The target is ACR, an archaeal protein, or possibly one domain of it: MIRNKTSKKVLARNLKHCHSAWAKGLGCMFTFSMKHALIFHFKKQAYADLHMFFVFHPIDVLWLDGKKRVVDLEKKLLPFTYRSARCKSKFVLEFEPGTIQKTRTKLGDLIYFANNA

The starting binder is an antibody Fv: VH: QVQLQESGPGLVKPSETLSLTCTVSGGPVLSFSYYWGWIRQPPGKGLEWIGSIIFFGRTYYNPSLKSRVTISVDTSKNQFSLKMNSMTAADTAVYYCARSDSDDGFGGIVVWHYAFQYWGQGTLVTVSS VL: QSALTQPPSVSGAPGQRVAISCTGSSADIGDNNDFHWYQQLPRTAPKLLIYGDDDRPSGVPDRFSGSQSGTSASLVITGLQPEDEADYFCQSYSPLTHIYVFGTGTKVTVL

The predicted pose of the binder on its target:
Amino acid sequence: MIRNKTSKKVLARNLKHCHSAWAKGLGCMFTFSMKHALIFHFKKQAYADLHMFFVFHPIDVLWLDGKKRVVDLEKKLLPFTYRSARCKSKFVLEFEPGTIQKTRTKLGDLIYFANNA
Amino acid sequence: QVQLQESGPGLVKPSETLSLTCTVSGGPVLSFSYYWGWIRQPPGKGLEWIGSIIFFGRTYYNPSLKSRVTISVDTSKNQFSLKMNSMTAADTAVYYCARSDSDDGFGGIVVWHYAFQYWGQGTLVTVSS
Amino acid sequence: QSALTQPPSVSGAPGQRVAISCTGSSADIGDNNDFHWYQQLPRTAPKLLIYGDDDRPSGVPDRFSGSQSGTSASLVITGLQPEDEADYFCQSYSPLTHIYVFGTGTKVTVL
Repeated sequence: MIRNKTSKKVLARNLKHCHSAWAKGLGCMFTFSMKHALIFHFKKQAYADLHMFFVFHPIDVLWLDGKKRVVDLEKKLLPFTYRSARCKSKFVLEFEPGTIQKTRTKLGDLIYFANNA
Repeated sequence: QVQLQESGPGLVKPSETLSLTCTVSGGPVLSFSYYWGWIRQPPGKGLEWIGSIIFFGRTYYNPSLKSRVTISVDTSKNQFSLKMNSMTAADTAVYYCARSDSDDGFGGIVVWHYAFQYWGQGTLVTVSS
Repeated sequence: QSALTQPPSVSGAPGQRVAISCTGSSADIGDNNDFHWYQQLPRTAPKLLIYGDDDRPSGVPDRFSGSQSGTSASLVITGLQPEDEADYFCQSYSPLTHIYVFGTGTKVTVL
């Protein structure tokens, strides 16, 4: 479960933790819908760009710092687009489109998710 | 082992267009994991970033040069190119092509440090009559 | 104006420590950006020496280290050796403007 602690809303009930590129597979590539939210973990805070090549549905995206605060967000990132990171992040979270709007998630909000077991 | 090699004219007349090509060997120019950049250095002076391109055509340019610079990719020849219009004597420099790498590649996510790991040897371009 | 500021030169004897400063502005590069360092030997292309805070590419000796805070960074060379005599450039990237900015350069002289 991923929660916005600031707005007190649930962002996703099902999630997949992604820690390394070669162990994580293709992310959303070659998919037509999201079955669960994705959490991408980085070893250090870094500029994490997104490309939507071979992703056949839009997604909502959160970039989080090491304290799990929202430092950047994108509503409805479209297929076959590229989105540059505007600041460093420790985590990138991907959700079905509309999630950010429904939960009223904003910059600076604190996000909770359980650590990878 | 990736290698970058600049090619083009060493002499350009004032007001003419410079056209340089960077040939990439030991790895594809077609990649989601690399930025490709052009940097120049006037003789005895510092480095100046000209611009960068990702394969899928997104480009970024130095604002002081943006009006006269175009960077493009040719995947069939495994090359990327620089065009610079309206050359003047102030544009005399060694021109380098370079590659910026990602640290973590993952389907759809590219983690950048925005540094140039691999450089060509450079080509001197002189703007003179 | 858009370049990062570095001292024009620093010097040291073999075995000594030298430090090179690199300073940008919040307006040009934002706060808490990464700084990168390049070594340029005479008549050669620049070589990446330090990227990010303190990461070294393979083959770069651990006597080279970096640190950074806000809009400033420092390259430190300990155990200075004659082959370290070169020009050194810092570089940053502004995610707000998508601009790469190089420093003015520092000549390191080994006495």

Numbering is sequential along each chain. Binder residues carry VH or VL, and all others belong to the target. At the site, CDR-H3 runs alongside the target's Y47 to H51, pairing backbone to backbone, while VH I109 rests against F40, F42, L50 and V92. CDR-H1 and CDR-H2 cover H51, F53 and Y82, and VL reaches K44, Y47 and K88. Every structure and outcome here reflects a prediction model's view of the interface, with nothing measured in a lab.

In CDR-H3, VH V110 hydrogen-bonds through its backbone to that of D49. Is the VH V110P variant predicted to bind more strongly? No, it appears to bind far more weakly, and the parent sequence stands. The binder can no longer be placed with confidence. Proline lacks an amide hydrogen and restricts the backbone, which probably disrupts the strand pairing.

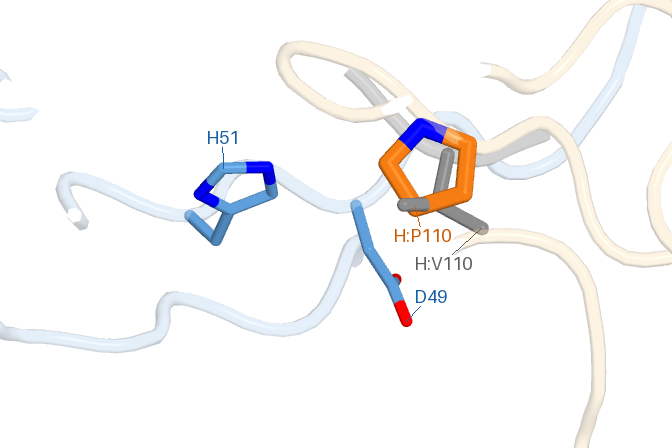
VH V110P near D49 and H51, with the old side chain gray, the new one orange and target residues blue. The close-ups each come from a single predicted structure, whose polar contacts are dashed; the text counts only contacts that most of the models share.

VL Y93, in CDR-L3, has no lasting contact with the target. If we introduce VL Y93F, should we expect the binder to improve? No, expect no meaningful difference. Phenylalanine makes no steady contact either, so the hydroxyl seems to offer the interface little.

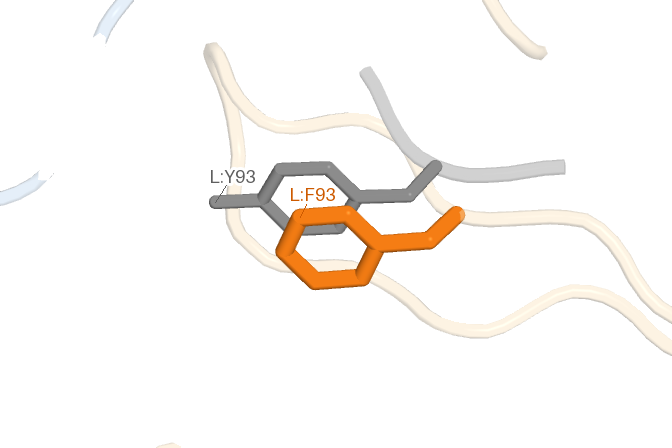
VL Y93F, with no target residue close enough to draw.

VH G105, in CDR-H3, holds no steady contact with the target. Is a gain, a loss or no difference predicted from VH G105L? A gain, and this becomes the parent sequence. The leucine only grazes A23, while neighboring VH F106 shifts from A21 to S20. So little contact hardly explains the result, but replacing a flexible glycine may steady the loop.

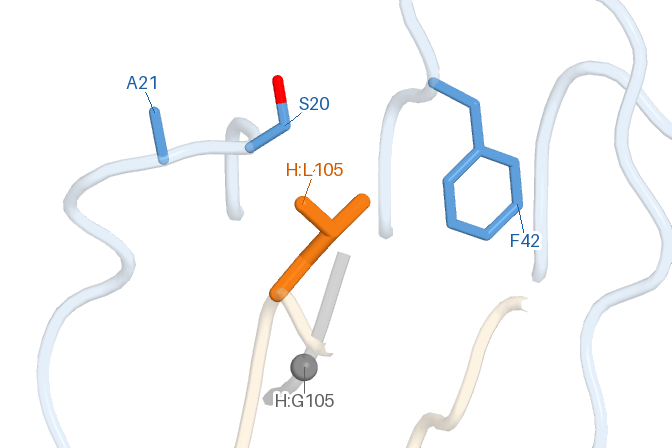
VH G105L near S20, A21 and F42.

Further along that loop, VH G108 pairs its backbone with that of H51. Does VH G108N improve or worsen predicted binding? It improves it, and the change is carried forward. Asparagine keeps the backbone bond, lies against H51 and hydrogen-bonds to E94. Elsewhere, VH F106 reaches F42, the VH G107 backbone bonds to H51, and VH Y114 bonds to D49. The small amide probably supplies a polar anchor that helps seat the whole loop.

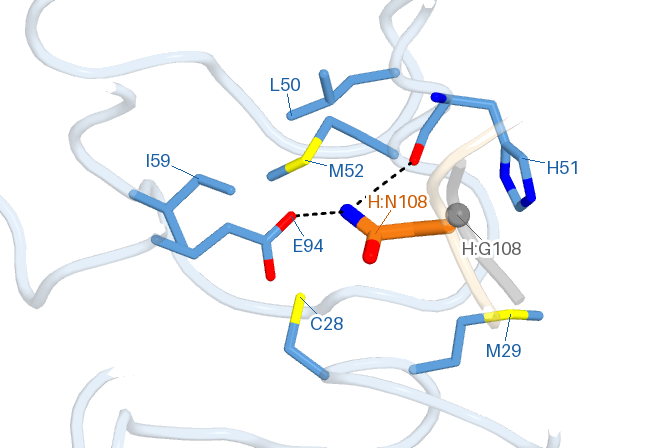
VH G108N among M29, L50, H51 and E94.

VH F106, in CDR-H3, now lies against K24, F40 and F42. With VH F106I, is predicted binding tightened or loosened? Tightened, by the look of it, and the change joins the parent sequence. Isoleucine keeps F40 and F42 and trades K24 for S20, although the VH G107 bond to H51 disappears. A compact, branched side chain may fit beside the target's rings more easily than another ring does.

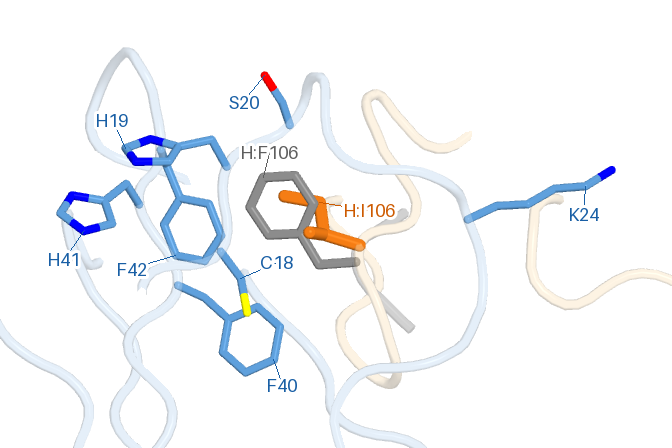
VH F106I near S20, K24, F40 and F42.

In CDR-H2, VH I54 only brushes Y82. Is the VH I54L variant predicted to bind more strongly? No, it appears comparable, so isoleucine stays. Leucine sits more fully against Y82, while VL L96 loses touch with R86. Either hydrophobic isomer seems to serve.

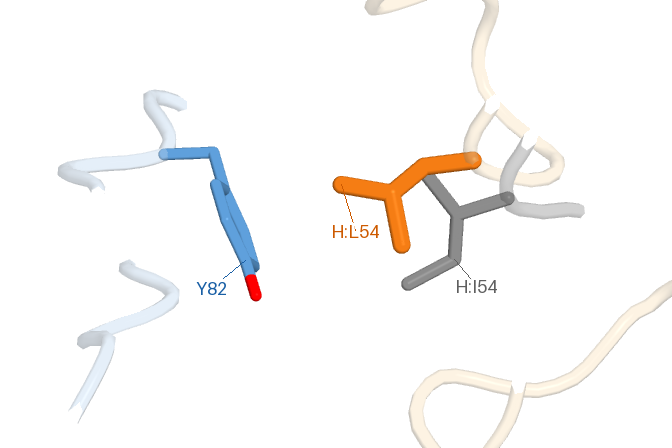
VH I54L beside Y82.

VL P95, in CDR-L3, rests against Y47 and R86. If we introduce VL P95R, should we expect an improvement? No, expect a decline, so proline is retained. Arginine keeps Y47, forms a salt bridge with D49 and bonds to the A85 backbone. VH gains contacts with H51, F54 and Y82, but VH F56 leaves Y82, and the hydrogen bonds from VH R58 to Y82 and VH Y60 to S84 vanish. The long side chain may shift the binder at CDR-H2's expense, outweighing the new salt bridge.

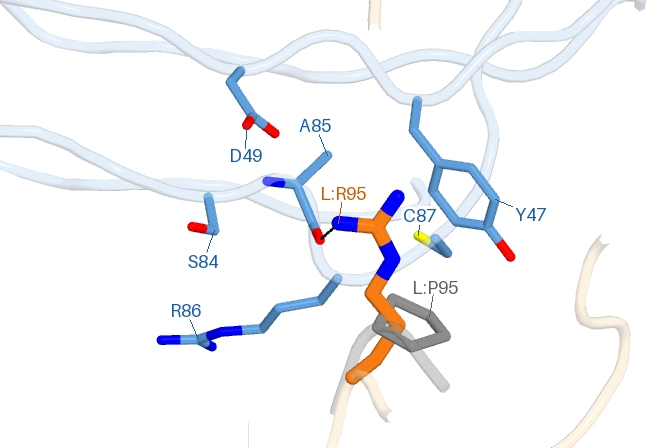
VL P95R near Y47, D49, A85 and R86.

Back in CDR-H3, VH I106 touches S20, F40 and F42. Is a gain, a loss or no difference predicted from VH I106V? No real difference, and isoleucine remains. Valine keeps S20 and F40, gives up F42 and picks up H19 and W22. This fits the idea that the spot suits a compact, branched hydrophobe.

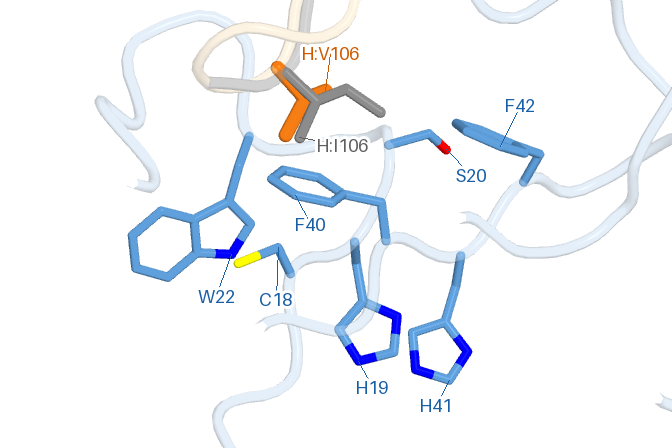
VH I106V near H19, S20, W22, F40 and F42.

VL D53, in CDR-L2, makes no persistent contact with the target. Does VL D53E improve or worsen predicted binding? Neither; it looks neutral and is not kept. Even with its longer reach, glutamate forms no steady pairing with nearby K44.

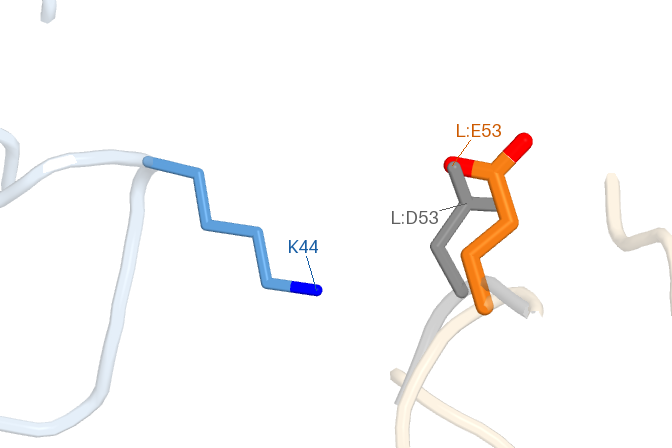
VL D53E near K44.

In the current parent sequence, VL Y93 lightly touches Y47. With VL Y93F in this setting, is predicted binding tightened or loosened? Seemingly neither, so tyrosine stays. Phenylalanine makes the same glancing contact, again suggesting that the hydroxyl matters little.

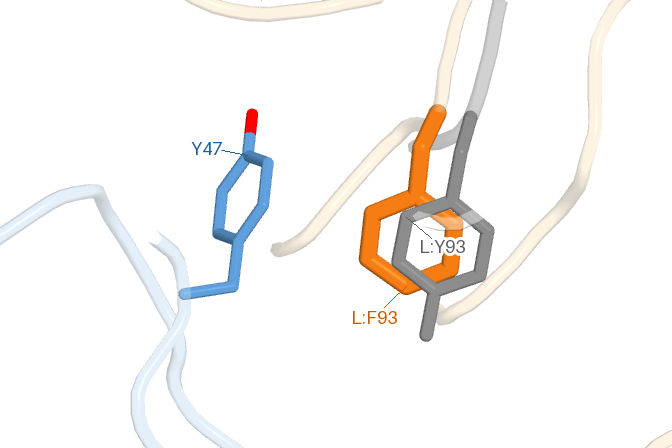
VL Y93F near Y47.

VL I29, in CDR-L1, does not steadily engage the target. Is the VL I29F variant predicted to bind more strongly? No, it appears comparable and is set aside. The larger ring finds no target partner, and a new contact between VL N32 and K88 brings no evident benefit.

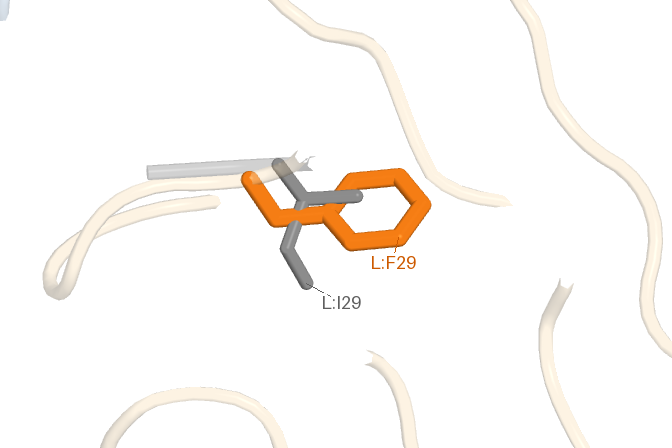
VL I29F, with no target residue within drawing range.

In CDR-H1, VH F32 lies against H51 and F53. If we introduce VH F32S, should we expect the binder to improve? No, expect a decline, which leaves the parent sequence as it is. Serine holds neither ring. VH I54 settles against Y82, but VH R58 loses Y82 and VH Y60 loses its bond to S84. The phenyl ring probably both covers this aromatic patch and helps position CDR-H2.

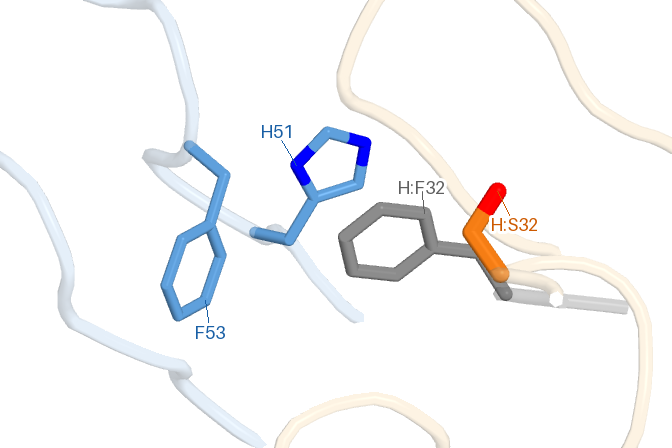
VH F32S near H51 and F53.

VH R58, in CDR-H2, leans on Y82 and hydrogen-bonds to its backbone. Is a gain, a loss or no difference predicted from VH R58M? No real difference, so arginine is retained. Methionine still lies against Y82 without the bond, suggesting that a long side chain can serve here without a charge.

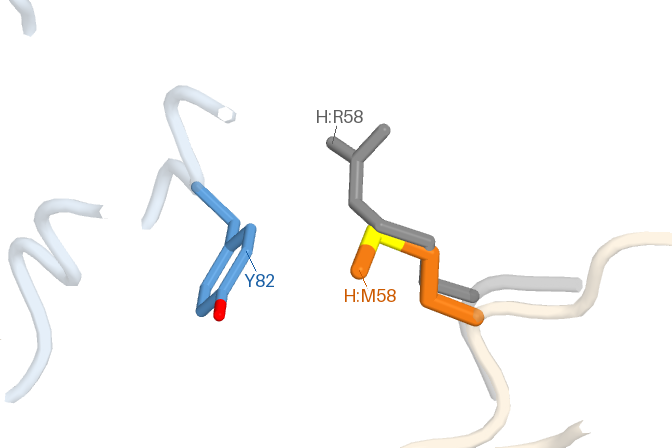
VH R58M beside Y82.

VH F32 still spans H51 and F53 from CDR-H1. Does VH F32T improve or worsen predicted binding? It worsens it, and phenylalanine stays. Threonine keeps H51 but loses F53, while VH I54 makes fuller contact with Y82. Like serine, it is probably too small and polar to replace the ring.

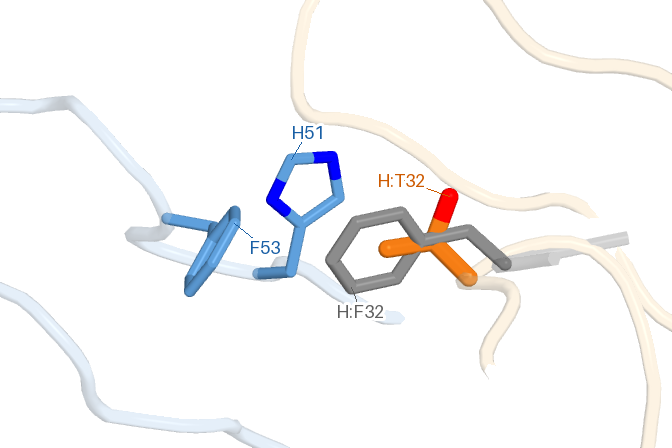
VH F32T near H51 and F53.

In CDR-L3, VL L96 rests on R86. With VL L96Q, is predicted binding tightened or loosened? Seemingly neither, and leucine remains. Glutamine hydrogen-bonds to the R86 backbone, apparently an even exchange for the nonpolar contact.

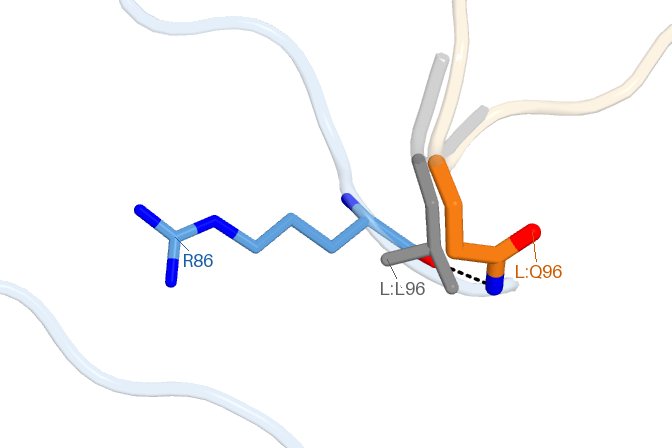
VL L96Q beside R86.

VL D55, in CDR-L2, forms a salt bridge with K44. Is the VL D55S variant predicted to bind more strongly? No, it appears comparable, and aspartate stays. Serine makes no lasting contact, so the bridge seems to add little, perhaps because water competes for both charges.

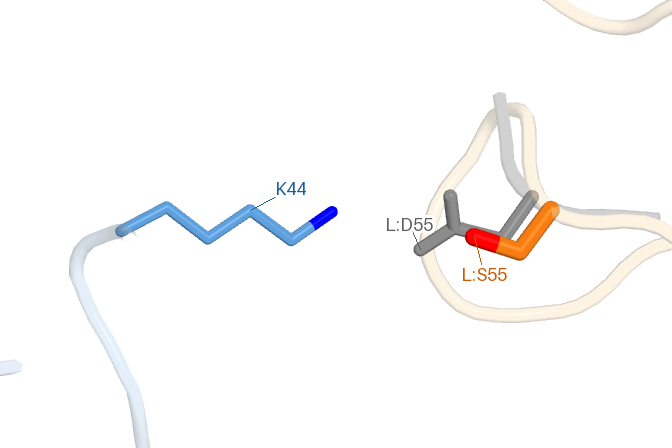
VL D55S near K44.

VH L105, in CDR-H3, now has no steady target contact. If we introduce VH L105I, should we expect an improvement? No, expect no meaningful difference, so leucine is kept. Isoleucine also stays clear of the target, consistent with the earlier gain arising from a less flexible loop.

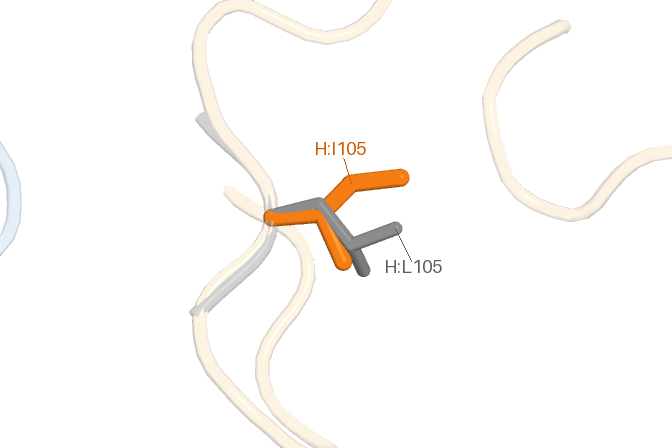
VH L105I, with no target residue near enough to show.

The best design carries VH G105L, VH F106I and VH G108N. Its interface is modelled with confidence, and it is predicted to bind far better than the starting antibody: VH: QVQLQESGPGLVKPSETLSLTCTVSGGPVLSFSYYWGWIRQPPGKGLEWIGSIIFFGRTYYNPSLKSRVTISVDTSKNQFSLKMNSMTAADTAVYYCARSDSDDLIGNIVVWHYAFQYWGQGTLVTVSS VL: QSALTQPPSVSGAPGQRVAISCTGSSADIGDNNDFHWYQQLPRTAPKLLIYGDDDRPSGVPDRFSGSQSGTSASLVITGLQPEDEADYFCQSYSPLTHIYVFGTGTKVTVL

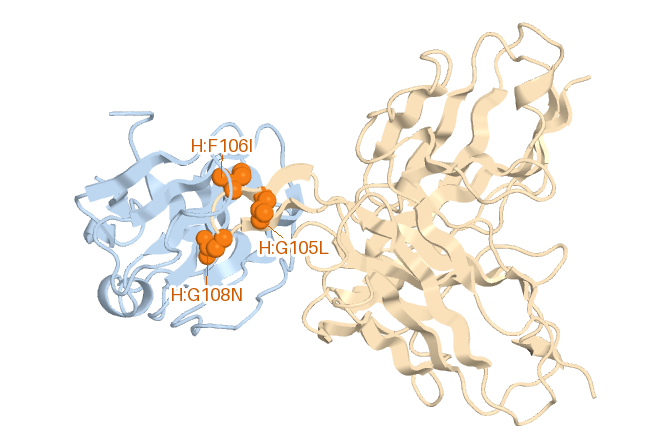
The final complex, with the target pale blue, the binder pale orange and the side chains that differ from the start as orange spheres.

Against this target, the predictions favor a CDR-H3 that pairs its backbone with Y47, D49 and H51 through VH W112, VH V110 and VH N108. They favor asparagine over glycine at VH 108, where it reaches E94, and isoleucine or valine at VH 106, beside S20 and F40. At VH 105, leucine or isoleucine is preferred to glycine. VH I109, in the hydrophobic patch around F40, F42, L50 and V92, and VH W112 and VH Y114, bonding to D49, also look central, though no trial varies them.

Beyond that loop, the predictions favor phenylalanine at VH 32 to cover H51 and F53, and proline at VL 95 against Y47 and R86, with CDR-H2 seated on Y82. Similar substitutions are tolerated at VH 54, VL 53 and VL 93, and broader ones at VH 58, VL 29, VL 55 and VL 96, so an individual hydrogen bond or salt bridge at the margins seems to count for little. The changes to avoid are proline in the paired strand at VH 110, small polar residues at VH 32 and arginine at VL 95.